# Tuning a minibinder against quinoa glutathione transferase

The target is glutathione transferase from Chenopodium quinoa, or possibly one domain of it.

Target sequence: MANIAVWLEVEAHRFDPIATKLIHELLFTSYFDKETDNAIVEENEAKLAKVLDVYEAWLAMSKYLAGECFTLADLDHMPALQYIMRIKVKQLIDERPHVSAWCKDILARPAWEKVWALQEKRLN

Starting minibinder: NILDVEIEIDEEDLSVDVQIFLLLKKIKDAARKFVDHAGDEDVLEAFMDSYAENIEKFLKKWDKFQ

Modelled complex:
């Protein structure tokens, strides 16, 4: 429980705000007739890389964020991670082997694939 | 009932892609109802299954407005 609470705070305060800014700038700006702000992208890519370095070091020793089992701490990352896979920022995950393996593991869960599959159809 | 998940989208002028992202992010708010089960993998899997059904219902409503 204590590990779950720690990682929920990290997700809410470090991961999600940075990931959301990147998704907005790299994917959504065209829907609002705006250009990507490259300064915002570069700043938040650097911030995300630092966050993922912490995740990489931890996930080298832990299968999931809060231990050996999937928990709410992992689940909270899944919406933003799903959208990161659609933008160039996925490279920051791909180059970190333990983060990459963790991301693939949680996004491949059958129940999550149901959540995503209906929406993916509508994007195509 | 842990499977009672409520989904609301108030921003109808947003593109489908933005609406989908906001809908996915709402899973975090809905999951807070299960914080007492935060380490229970089976409960979290059941929650995601229920959430997928609610998304399907929402998307059917969206199709009727297109």
């Amino acid at each position: 429980m204590a590990n779950i609470a720690v990682w929920l705070e990290v997700e809410a305060h470090r991961f999600d705000p940075i990931a959301t800014k990147l998704i907005h700038e790299l994917l959504f700006t065209s829907y609002f007739d705006k250009e990507t702000d490259n300064a915002i992208v570069e700043e938040n890519e650097a911030k995300l890389a630092k966050v993922l370095d912490v995740y990489e070091a931890w996930l080298a020793m832990s299968k999931y964020l809060a231990g050996e089992c999937f928990t709410l701490a992992d689940l909270d990352h899944m919406p933003a991670l799903q959208y990161i896979m659609r933008i160039k920022v996925k490279q920051l995950i791909d180059e970190r082997p333990h983060v990459s393996a963790w991301c693939k593991d949680i996004l491949a869960r059958p129940a999550w694939e149901k959540v995503w599959a209906l929406q993916e159809k509508r994007l195509n | 009932n842990i499977l009672d998940v409520e989904i609301e989208i108030d921003e109808e002028d947003l593109s489908v892609d933005v609406q989908i992202f906001l809908l996915l992010k709402k899973i975090k708010d809905a999951a807070r109802k299960f914080v007492d089960h935060a380490g229970d993998e089976d409960v979290l899997e059941a929650f995601m299954d229920s959430y997928a059904e609610n998304i399907e219902k929402f998307l059917k409503k969206w199709d009727k407005f297109q």

All structures here are computed, so every effect on binding is a prediction rather than a measurement.

## Trial 1: R32D/E45R/A52Q/L59F

With R32D/E45R/A52Q/L59F, predicted affinity is far lower than for the starting design, our initial baseline. In that design, binder Arg32 in helix 1 forms a salt bridge with target Asp76, and binder Glu45 in helix 2 forms one with target Arg109. Further along helix 2, Ala52 lies against target Lys114 and Val115, and Leu59 against target Arg122.

The variant cannot be placed reliably. Reversing both charges plausibly turns attraction into repulsion, but the four swaps cannot be judged separately.

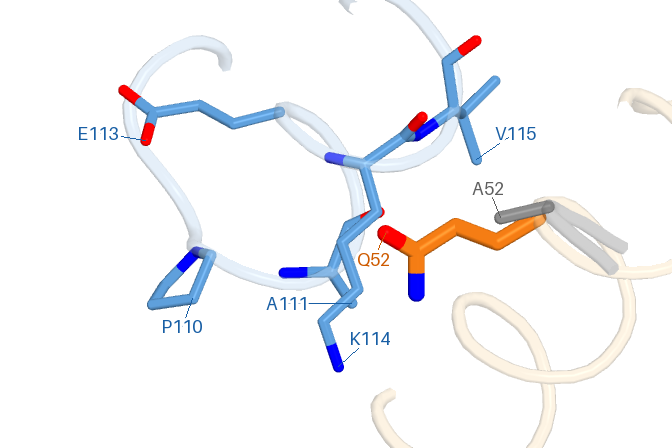
A52Q is laid onto the earlier design's pose near target Ala111, Lys114 and Val115, with the old side chain gray, the new one orange and target residues blue. These views use one predicted model apiece and draw its polar contacts as dashes; a bond that most other predictions lack is treated as absent in the text.

## Trial 2: V16R/K28L

V16R/K28L leaves predicted affinity essentially unchanged, and the baseline stays. Both swaps lie in helix 1. Binder Val16 only grazes target Arg122, whereas Arg16 rests against it and hydrogen-bonds to the backbone of target Gln119. Binder Leu28 keeps the lysine's contact with target Asp76 but gives up its salt bridges to target Glu11 and Asp16. Gain and loss may cancel, or both may be minor.

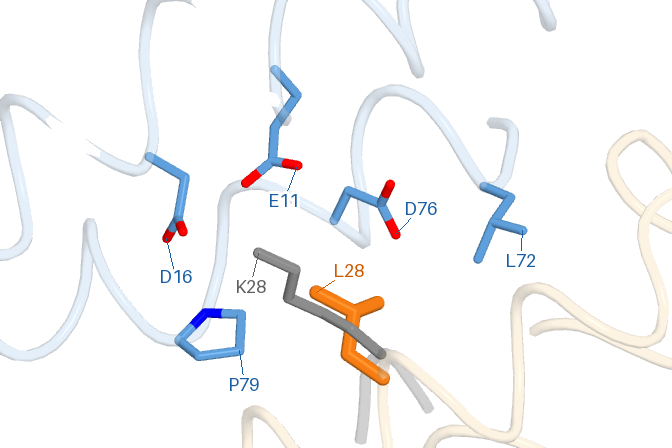
K28L is shown with target Glu11, Asp16 and Asp76.

## Trial 3: V18A/R32Q

The modelled interface holds steady under V18A/R32Q, so the baseline is retained. Shortening binder Val18 in helix 1 preserves contact with target Phe28 but loses target Phe32. Binder Gln32 finds no lasting partner, and the salt bridge to target Asp76 disappears. That bridge therefore seems dispensable, and its loss alone is unlikely to explain trial 1.

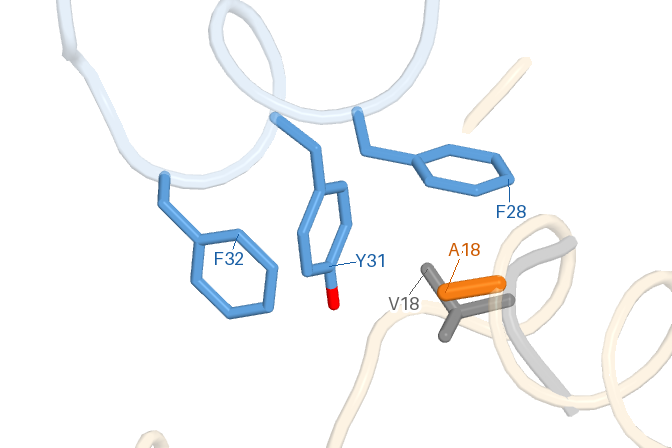
V18A is shown with target Phe28, Tyr31 and Phe32.

## Trial 4: R32W/I55F

R32W/I55F gives lower predicted affinity than the baseline. Binder Trp32 trades the bridge to target Asp76 for contact with target Leu8. In helix 2, binder Phe55 meets target Gln119, just as isoleucine does. Since the bridge could be spared in trial 3, the bulk of one or both rings is a likelier cause, though the contacts do not show this.

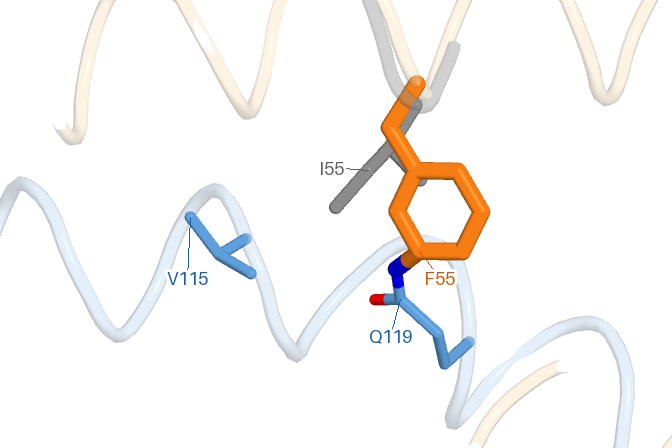
I55F is shown with target Val115 and Gln119.

## Trial 5: F21L/L44D

After F21L/L44D, the modelled interface deteriorates sharply, leaving no dependable pose. In the baseline, binder Phe21 in helix 1 nestles among target Ile23, Phe28 and Tyr83. Binder Leu44 in helix 2 covers target Phe70, Thr71, Leu72 and Leu75. Aspartate would bring a charge onto this largely nonpolar patch, shedding water with little compensation. That makes L44D a plausible culprit, although the smaller side chain at 21 may contribute.

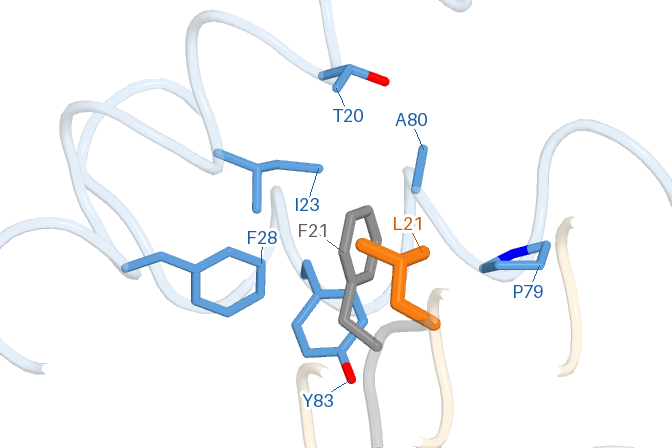
F21L is shown with target Ile23, Phe28 and Tyr83.

## Trial 6: L24I/I27R/L59Q/D63E

Predicted affinity is much lower for L24I/I27R/L59Q/D63E, and the binder's placement becomes uncertain. In helix 1 of the baseline, Leu24 touches target Pro79, Tyr83, Trp116 and Gln119, while Ile27 touches target Leu75, Pro79 and Trp112. Late in helix 2, binder Leu59 leans on target Arg122 and binder Asp63 pairs with its charge. A long, charged arginine looks ill suited to the hydrophobic surroundings of position 27, but any of the swaps could share the blame.

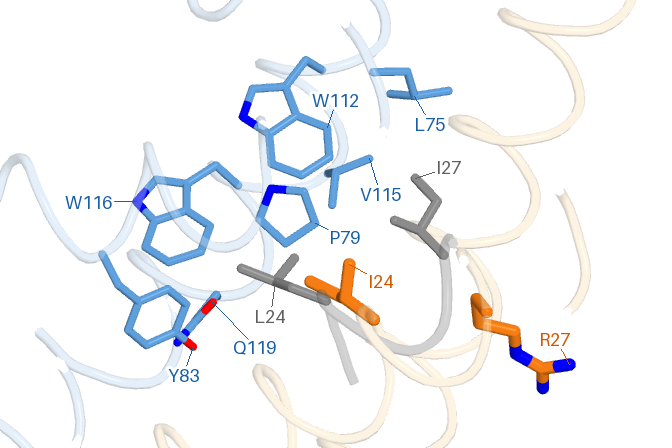
L24I and I27R are shown with target Leu75, Pro79, Tyr83 and Trp112.

## Trial 7: V16T/D17Y

V16T/D17Y makes no appreciable difference to predicted affinity and is not adopted. Binder Thr16 remains peripheral. Its helix 1 neighbour Asp17 hydrogen-bonds to target Tyr31 and Tyr83 and forms a salt bridge with target Arg86. Tyr17 loses these links and instead lies against target Leu27, Phe28, Tyr31 and Leu123. This mixed surface can apparently accept aromatic packing in place of polar bonds.

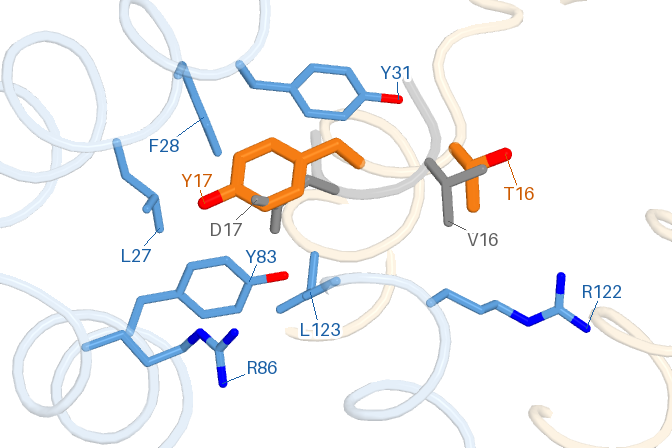
D17Y and V16T are shown with target Leu27, Tyr31, Arg86 and Arg122.

## Trial 8: F21W/L24R/E41M/I55G

The modelled interface deteriorates severely with F21W/L24R/E41M/I55G, and no trustworthy pose emerges. Tryptophan enlarges binder position 21, and arginine brings charge to position 24 beside target Pro79. In helix 2, methionine cannot reproduce the salt bridge from binder Glu41 to target Arg109. Glycine removes the side chain facing target Gln119 and tends to loosen helices. Each is a possible liability, and none is isolated.

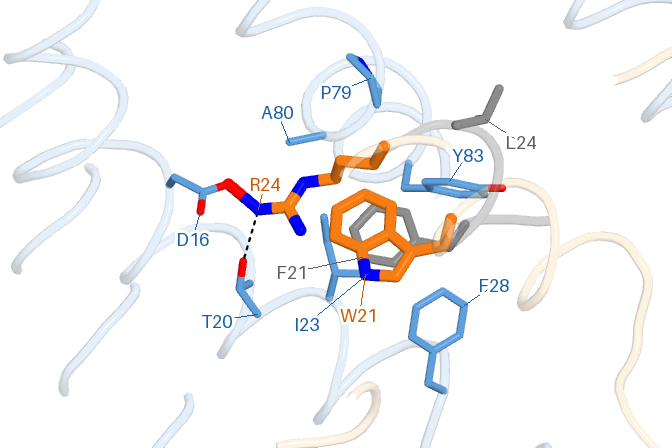
F21W and L24R are shown with target Ile23, Phe28, Pro79 and Tyr83.

## Trial 9: A38L/E45D

A38L/E45D lowers predicted affinity relative to the baseline. Binder position 38, in the loop between the helices, still touches target Ile4 and Leu72 and keeps its backbone hydrogen bond to the latter. Binder Asp45 retains the bridge to target Arg109 and adds contact with target Ala111. These local contacts do not explain the decline. Binder Asp17, Ile20 and Leu24 each lose some packing, which may reflect a small change in seating.

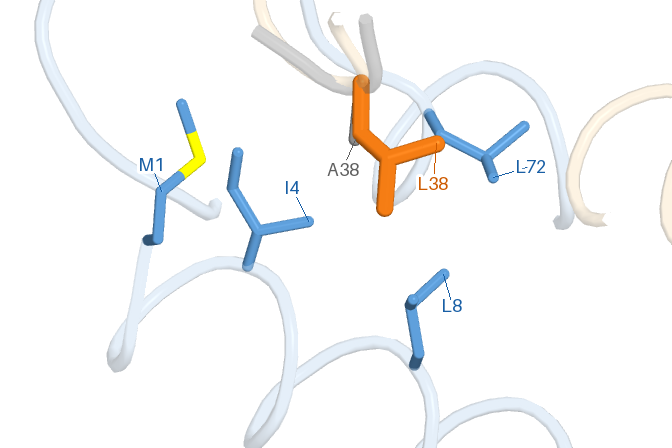
A38L is shown with target Ile4, Leu8 and Leu72.

## Trial 10: F21V/D49E

With F21V/D49E, predicted affinity stays about level, and the baseline stands. Binder Val21 loses the ring's packing with target Ile23 and Tyr83, but keeps target Phe28, reaches target Leu123 and makes a backbone hydrogen bond with target Tyr83. In helix 2, binder Glu49 stays beside target Ala111 without the aspartate's bridge to target Lys114. Position 21 thus seems not to require an aromatic ring, which strengthens suspicion of L44D in trial 5.

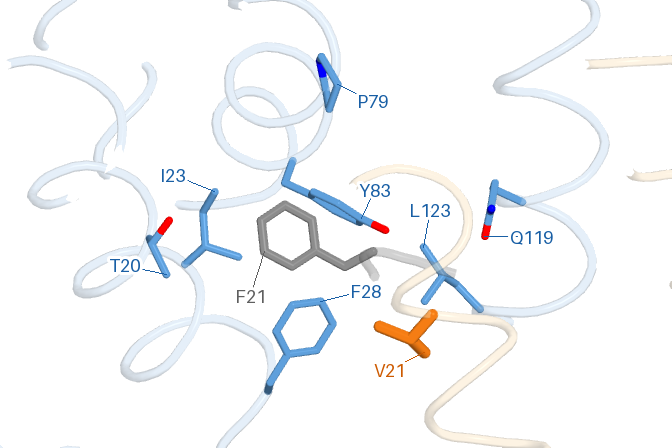
F21V is shown with target Ile23, Phe28, Tyr83 and Leu123.

## Trial 11: D17E/V35E

D17E/V35E yields much higher predicted affinity, and both swaps pass into a new baseline. Binder Glu17 keeps the hydrogen bond to target Tyr31 and the bridge to target Arg86, although it loses target Phe28 and the side-chain bond to target Tyr83. In the connecting loop, Val35 only brushes target Met1, whereas Glu35 lies against target Leu8. Elsewhere, binder Phe47 gains contact with target Leu72.

The longer acid at 17 may preserve its polar links while letting the binder settle differently. However, the contacts account poorly for so large a gain, and neither swap can claim it alone.

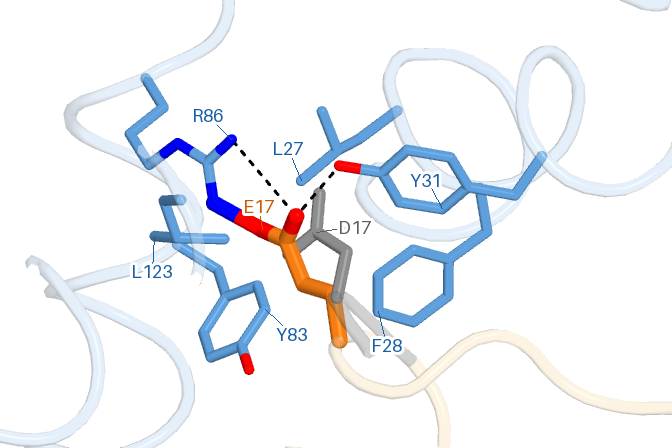
D17E is shown with target Tyr31, Tyr83 and Arg86.

## Trial 12: D13W/V18A/F21D/R32H

Under D13W/V18A/F21D/R32H, the modelled interface deteriorates relative to the new baseline, and the binder shifts. Position 13, in the loop before helix 1, moves from the fringe of target Phe32 to target Arg122. Binder Ala18 has no lasting contact, and Asp21 abandons target Ile23, Phe28 and Tyr83. Binder His32 keeps target Leu8, now the arginine's partner, and adds target Leu72 and a hydrogen bond to target Asp76. Since V18A was tolerated earlier, a charge at the hydrophobic site of position 21 is the stronger suspect.

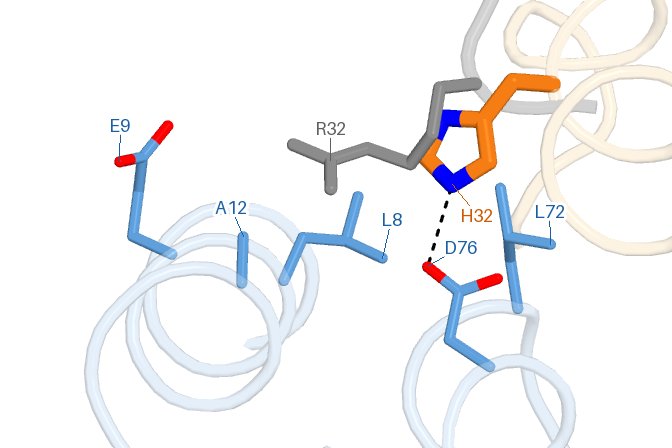
R32H is shown with target Leu8, Leu72 and Asp76.

## Trial 13: F21M/L24I/A31M/E35L

Predicted affinity is far lower with F21M/L24I/A31M/E35L. Binder Met21 touches target Thr20 and Phe28 but loses target Ile23 and Tyr83. Binder Ile24 still meets target Pro79, and Met31 in helix 1, like alanine, scarcely reaches target Leu72. Binder Leu35 only skims target Leu8, where glutamate makes steady contact. All four new side chains are hydrophobic, which suggests that nonpolar character is not enough without a matching shape.

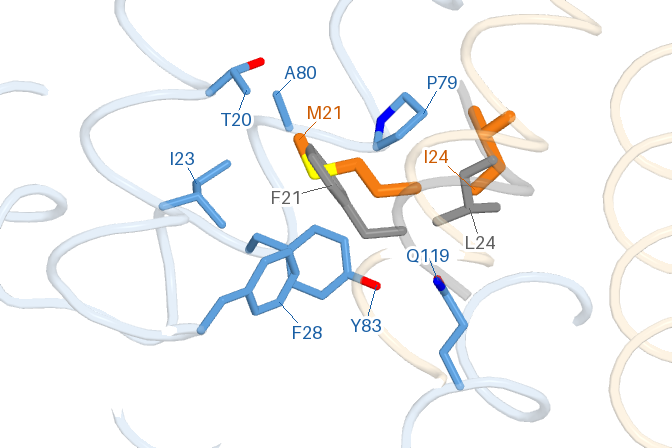
F21M and L24I are shown with target Thr20, Phe28, Pro79 and Tyr83.

## Trial 14: V16E/E17D

V16E/E17D results in lower predicted affinity. Binder Glu16 forms a salt bridge with target Arg122, where valine has no steady partner, and Asp17 recovers its original contacts. Farther away, binder Glu35 loses target Leu8, Phe47 loses target Leu72, and Tyr51 loses target Pro79. The reversal of some gains from trial 11 hints that side-chain length at 17 influences the whole binder's seating, although V16E complicates the comparison.

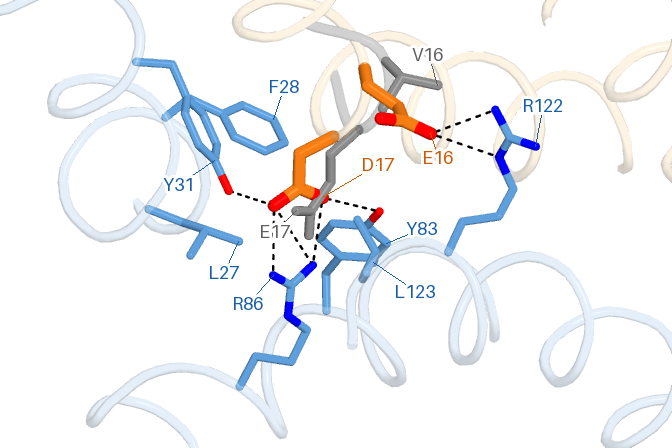
E17D and V16E are shown with target Tyr31, Tyr83, Arg86 and Arg122.

## Trial 15: L14Y/A38M/G39N/Y51M

A large deterioration of the modelled interface follows L14Y/A38M/G39N/Y51M. In the loop before helix 1, Tyr14 largely loses the leucine's contact with target Phe32. In the connecting loop, Met38 adds target Leu8, while Asn39 remains marginal to the interface but may restrict a backbone that glycine leaves flexible. In helix 2, Tyr51 spans target Pro79, Trp112 and Val115, whereas Met51 reaches only Val115. Losing that broad aromatic contact may be the main cost.

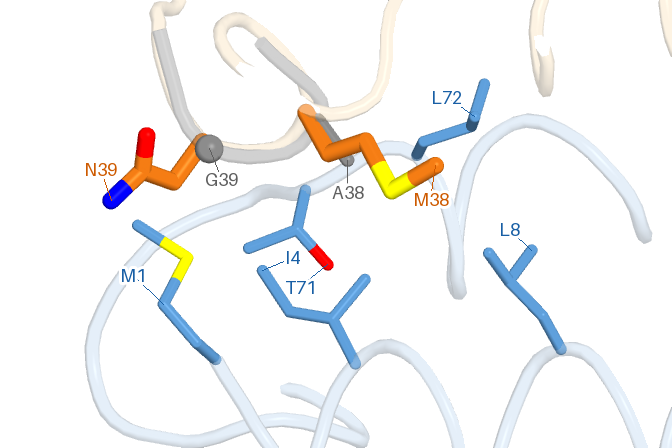
A38M and G39N are shown with target Ile4, Leu8, Thr71 and Leu72.

## Trial 16: D36L/D49S

For D36L/D49S, predicted affinity is lower than the baseline's. Binder loop position 36 hardly meets target Met1 with either side chain, so leucine finds little to bury itself against. Binder Ser49 loses the bridge to target Lys114. That bridge also vanished in trial 10 without a net penalty, so the loss of negative charge or an exposed leucine may matter more. The contacts leave this unresolved.

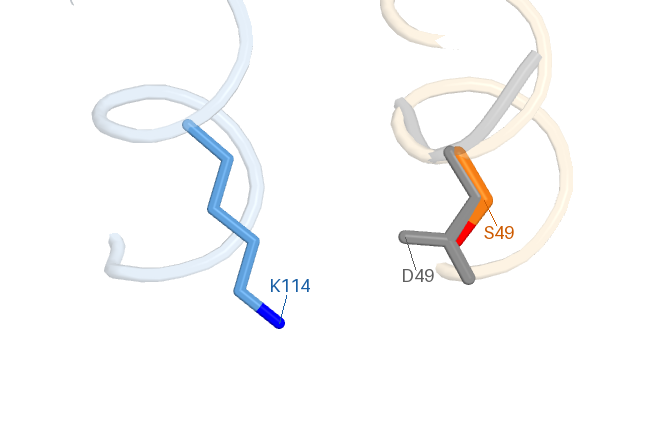
D49S is shown with target Lys114.

## Trial 17: S15N/V16E/F47I/L59F

The modelled interface improves with S15N/V16E/F47I/L59F, and all four swaps join the baseline. Just before helix 1, Asn15 extends the serine's contact with target Tyr31 to target Phe32. Binder Glu16 lies along target Arg122 and pairs with its charge. In helix 2, Ile47 keeps target Leu75 but releases target Leu72, and Phe59 takes over the leucine's contacts with target Leu118 and Arg122.

An acid and an aromatic ring both suit an arginine partner, which may explain the gain. Yet V16E and L59F each appeared in an earlier losing combination, so the credit belongs to the set.

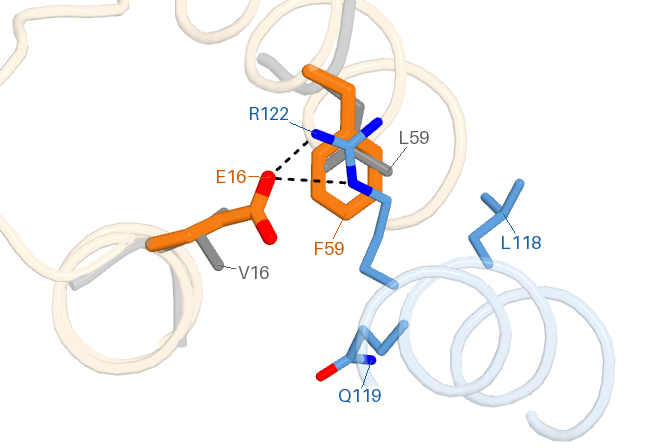
L59F and V16E are shown with target Leu118, Gln119 and Arg122.

## Trial 18: F21T/K28M

F21T/K28M leaves predicted affinity far lower than the updated baseline's. Binder Thr21 retains only target Phe28. Binder Met28 touches target Asp16 and Pro79 but cannot form the lysine's salt bridges, and nearby binder residues 15 and 16 also lose packing. Valine at 21 and leucine at 28 were each tolerated in earlier combinations. The cause may therefore be threonine's polarity, or the weakening of both sites at once.

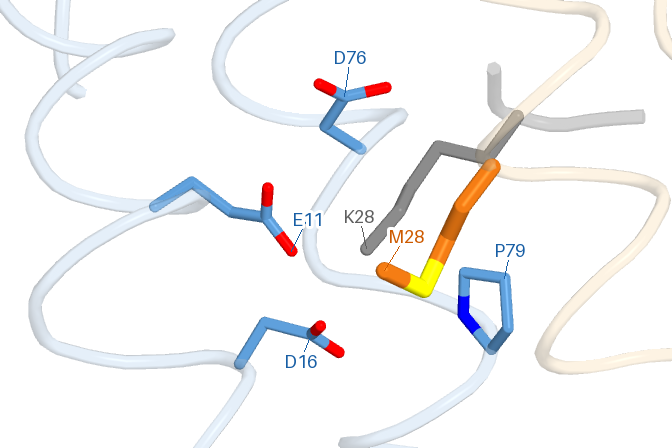
K28M is shown with target Glu11, Asp16, Asp76 and Pro79.

## Trial 19: L14F/N15K

With L14F/N15K, the modelled interface deteriorates markedly. Binder Leu14 is by now only marginally near target Phe32, and Phe14 finds no steady partner. Binder Lys15 keeps target Phe32 but exchanges packing with target Tyr31 for a hydrogen bond to its backbone. Meanwhile, binder Glu17 loses its hydrogen bond to target Tyr31 and its bridge to target Arg86. The altered loop may dislodge the start of helix 1, without the replacement aromatic packing seen in trial 7.

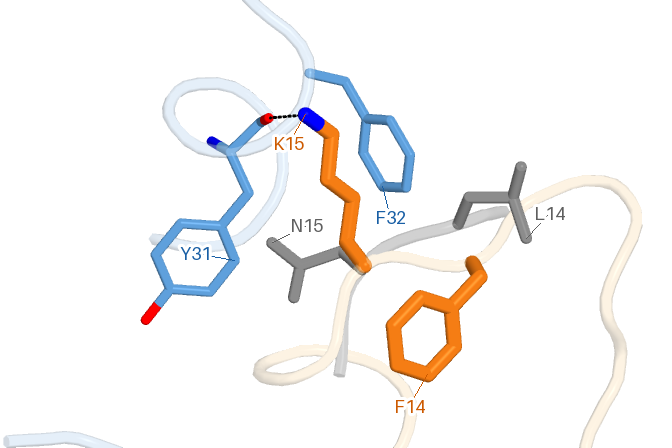
N15K and L14F are shown with target Tyr31 and Phe32.

## The resulting design and what the target favors

The best design comes from trial 17 and carries S15N/V16E/D17E/V35E/F47I/L59F. Its predicted affinity is much higher than the starting design's, and its interface is modelled with confidence.

Final sequence: NILDVEIEIDEEDLNEEVQIFLLLKKIKDAARKFEDHAGDEDVLEAIMDSYAENIEKFFKKWDKFQ

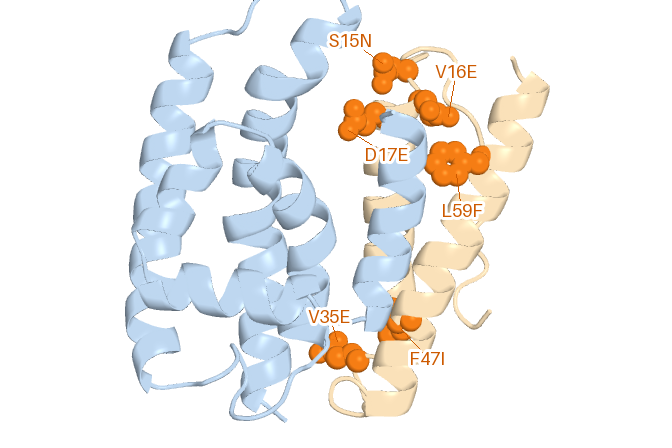
The final complex shows the target in pale blue and the binder in pale orange, with side chains that differ from the start as orange spheres.

The predictions favor a hydrophobic centre, though every preference is inferred from combined swaps. Binder position 21 suits a nonpolar side chain near target Phe28, with phenylalanine retained and valine tolerated. Binder Leu24 and Tyr51 cover target Pro79, while Leu44, Ile47 and Met48 cover the patch around target Leu72, Leu75 and Trp112. Position 38 fares best as alanine, its backbone bonded to target Leu72.

Around this centre, the models favor complementary charges: binder Glu17 for target Arg86 and Tyr31, binder Lys25 and Lys28 for target Asp16, and binder Glu16 and Asp63 for target Arg122, with Phe59 alongside. Binder Asn15 and Glu35 extend the edges. Some salt bridges, notably the original one from binder Arg32, appear expendable.

The predictions argue against charge at binder positions 21, 24, 27 and 44, against reversing the charges at 32 and 45 together, and against aromatic bulk at loop position 14 or loss of the ring at 51. They favor preserving the fit of both helices over adding an isolated contact.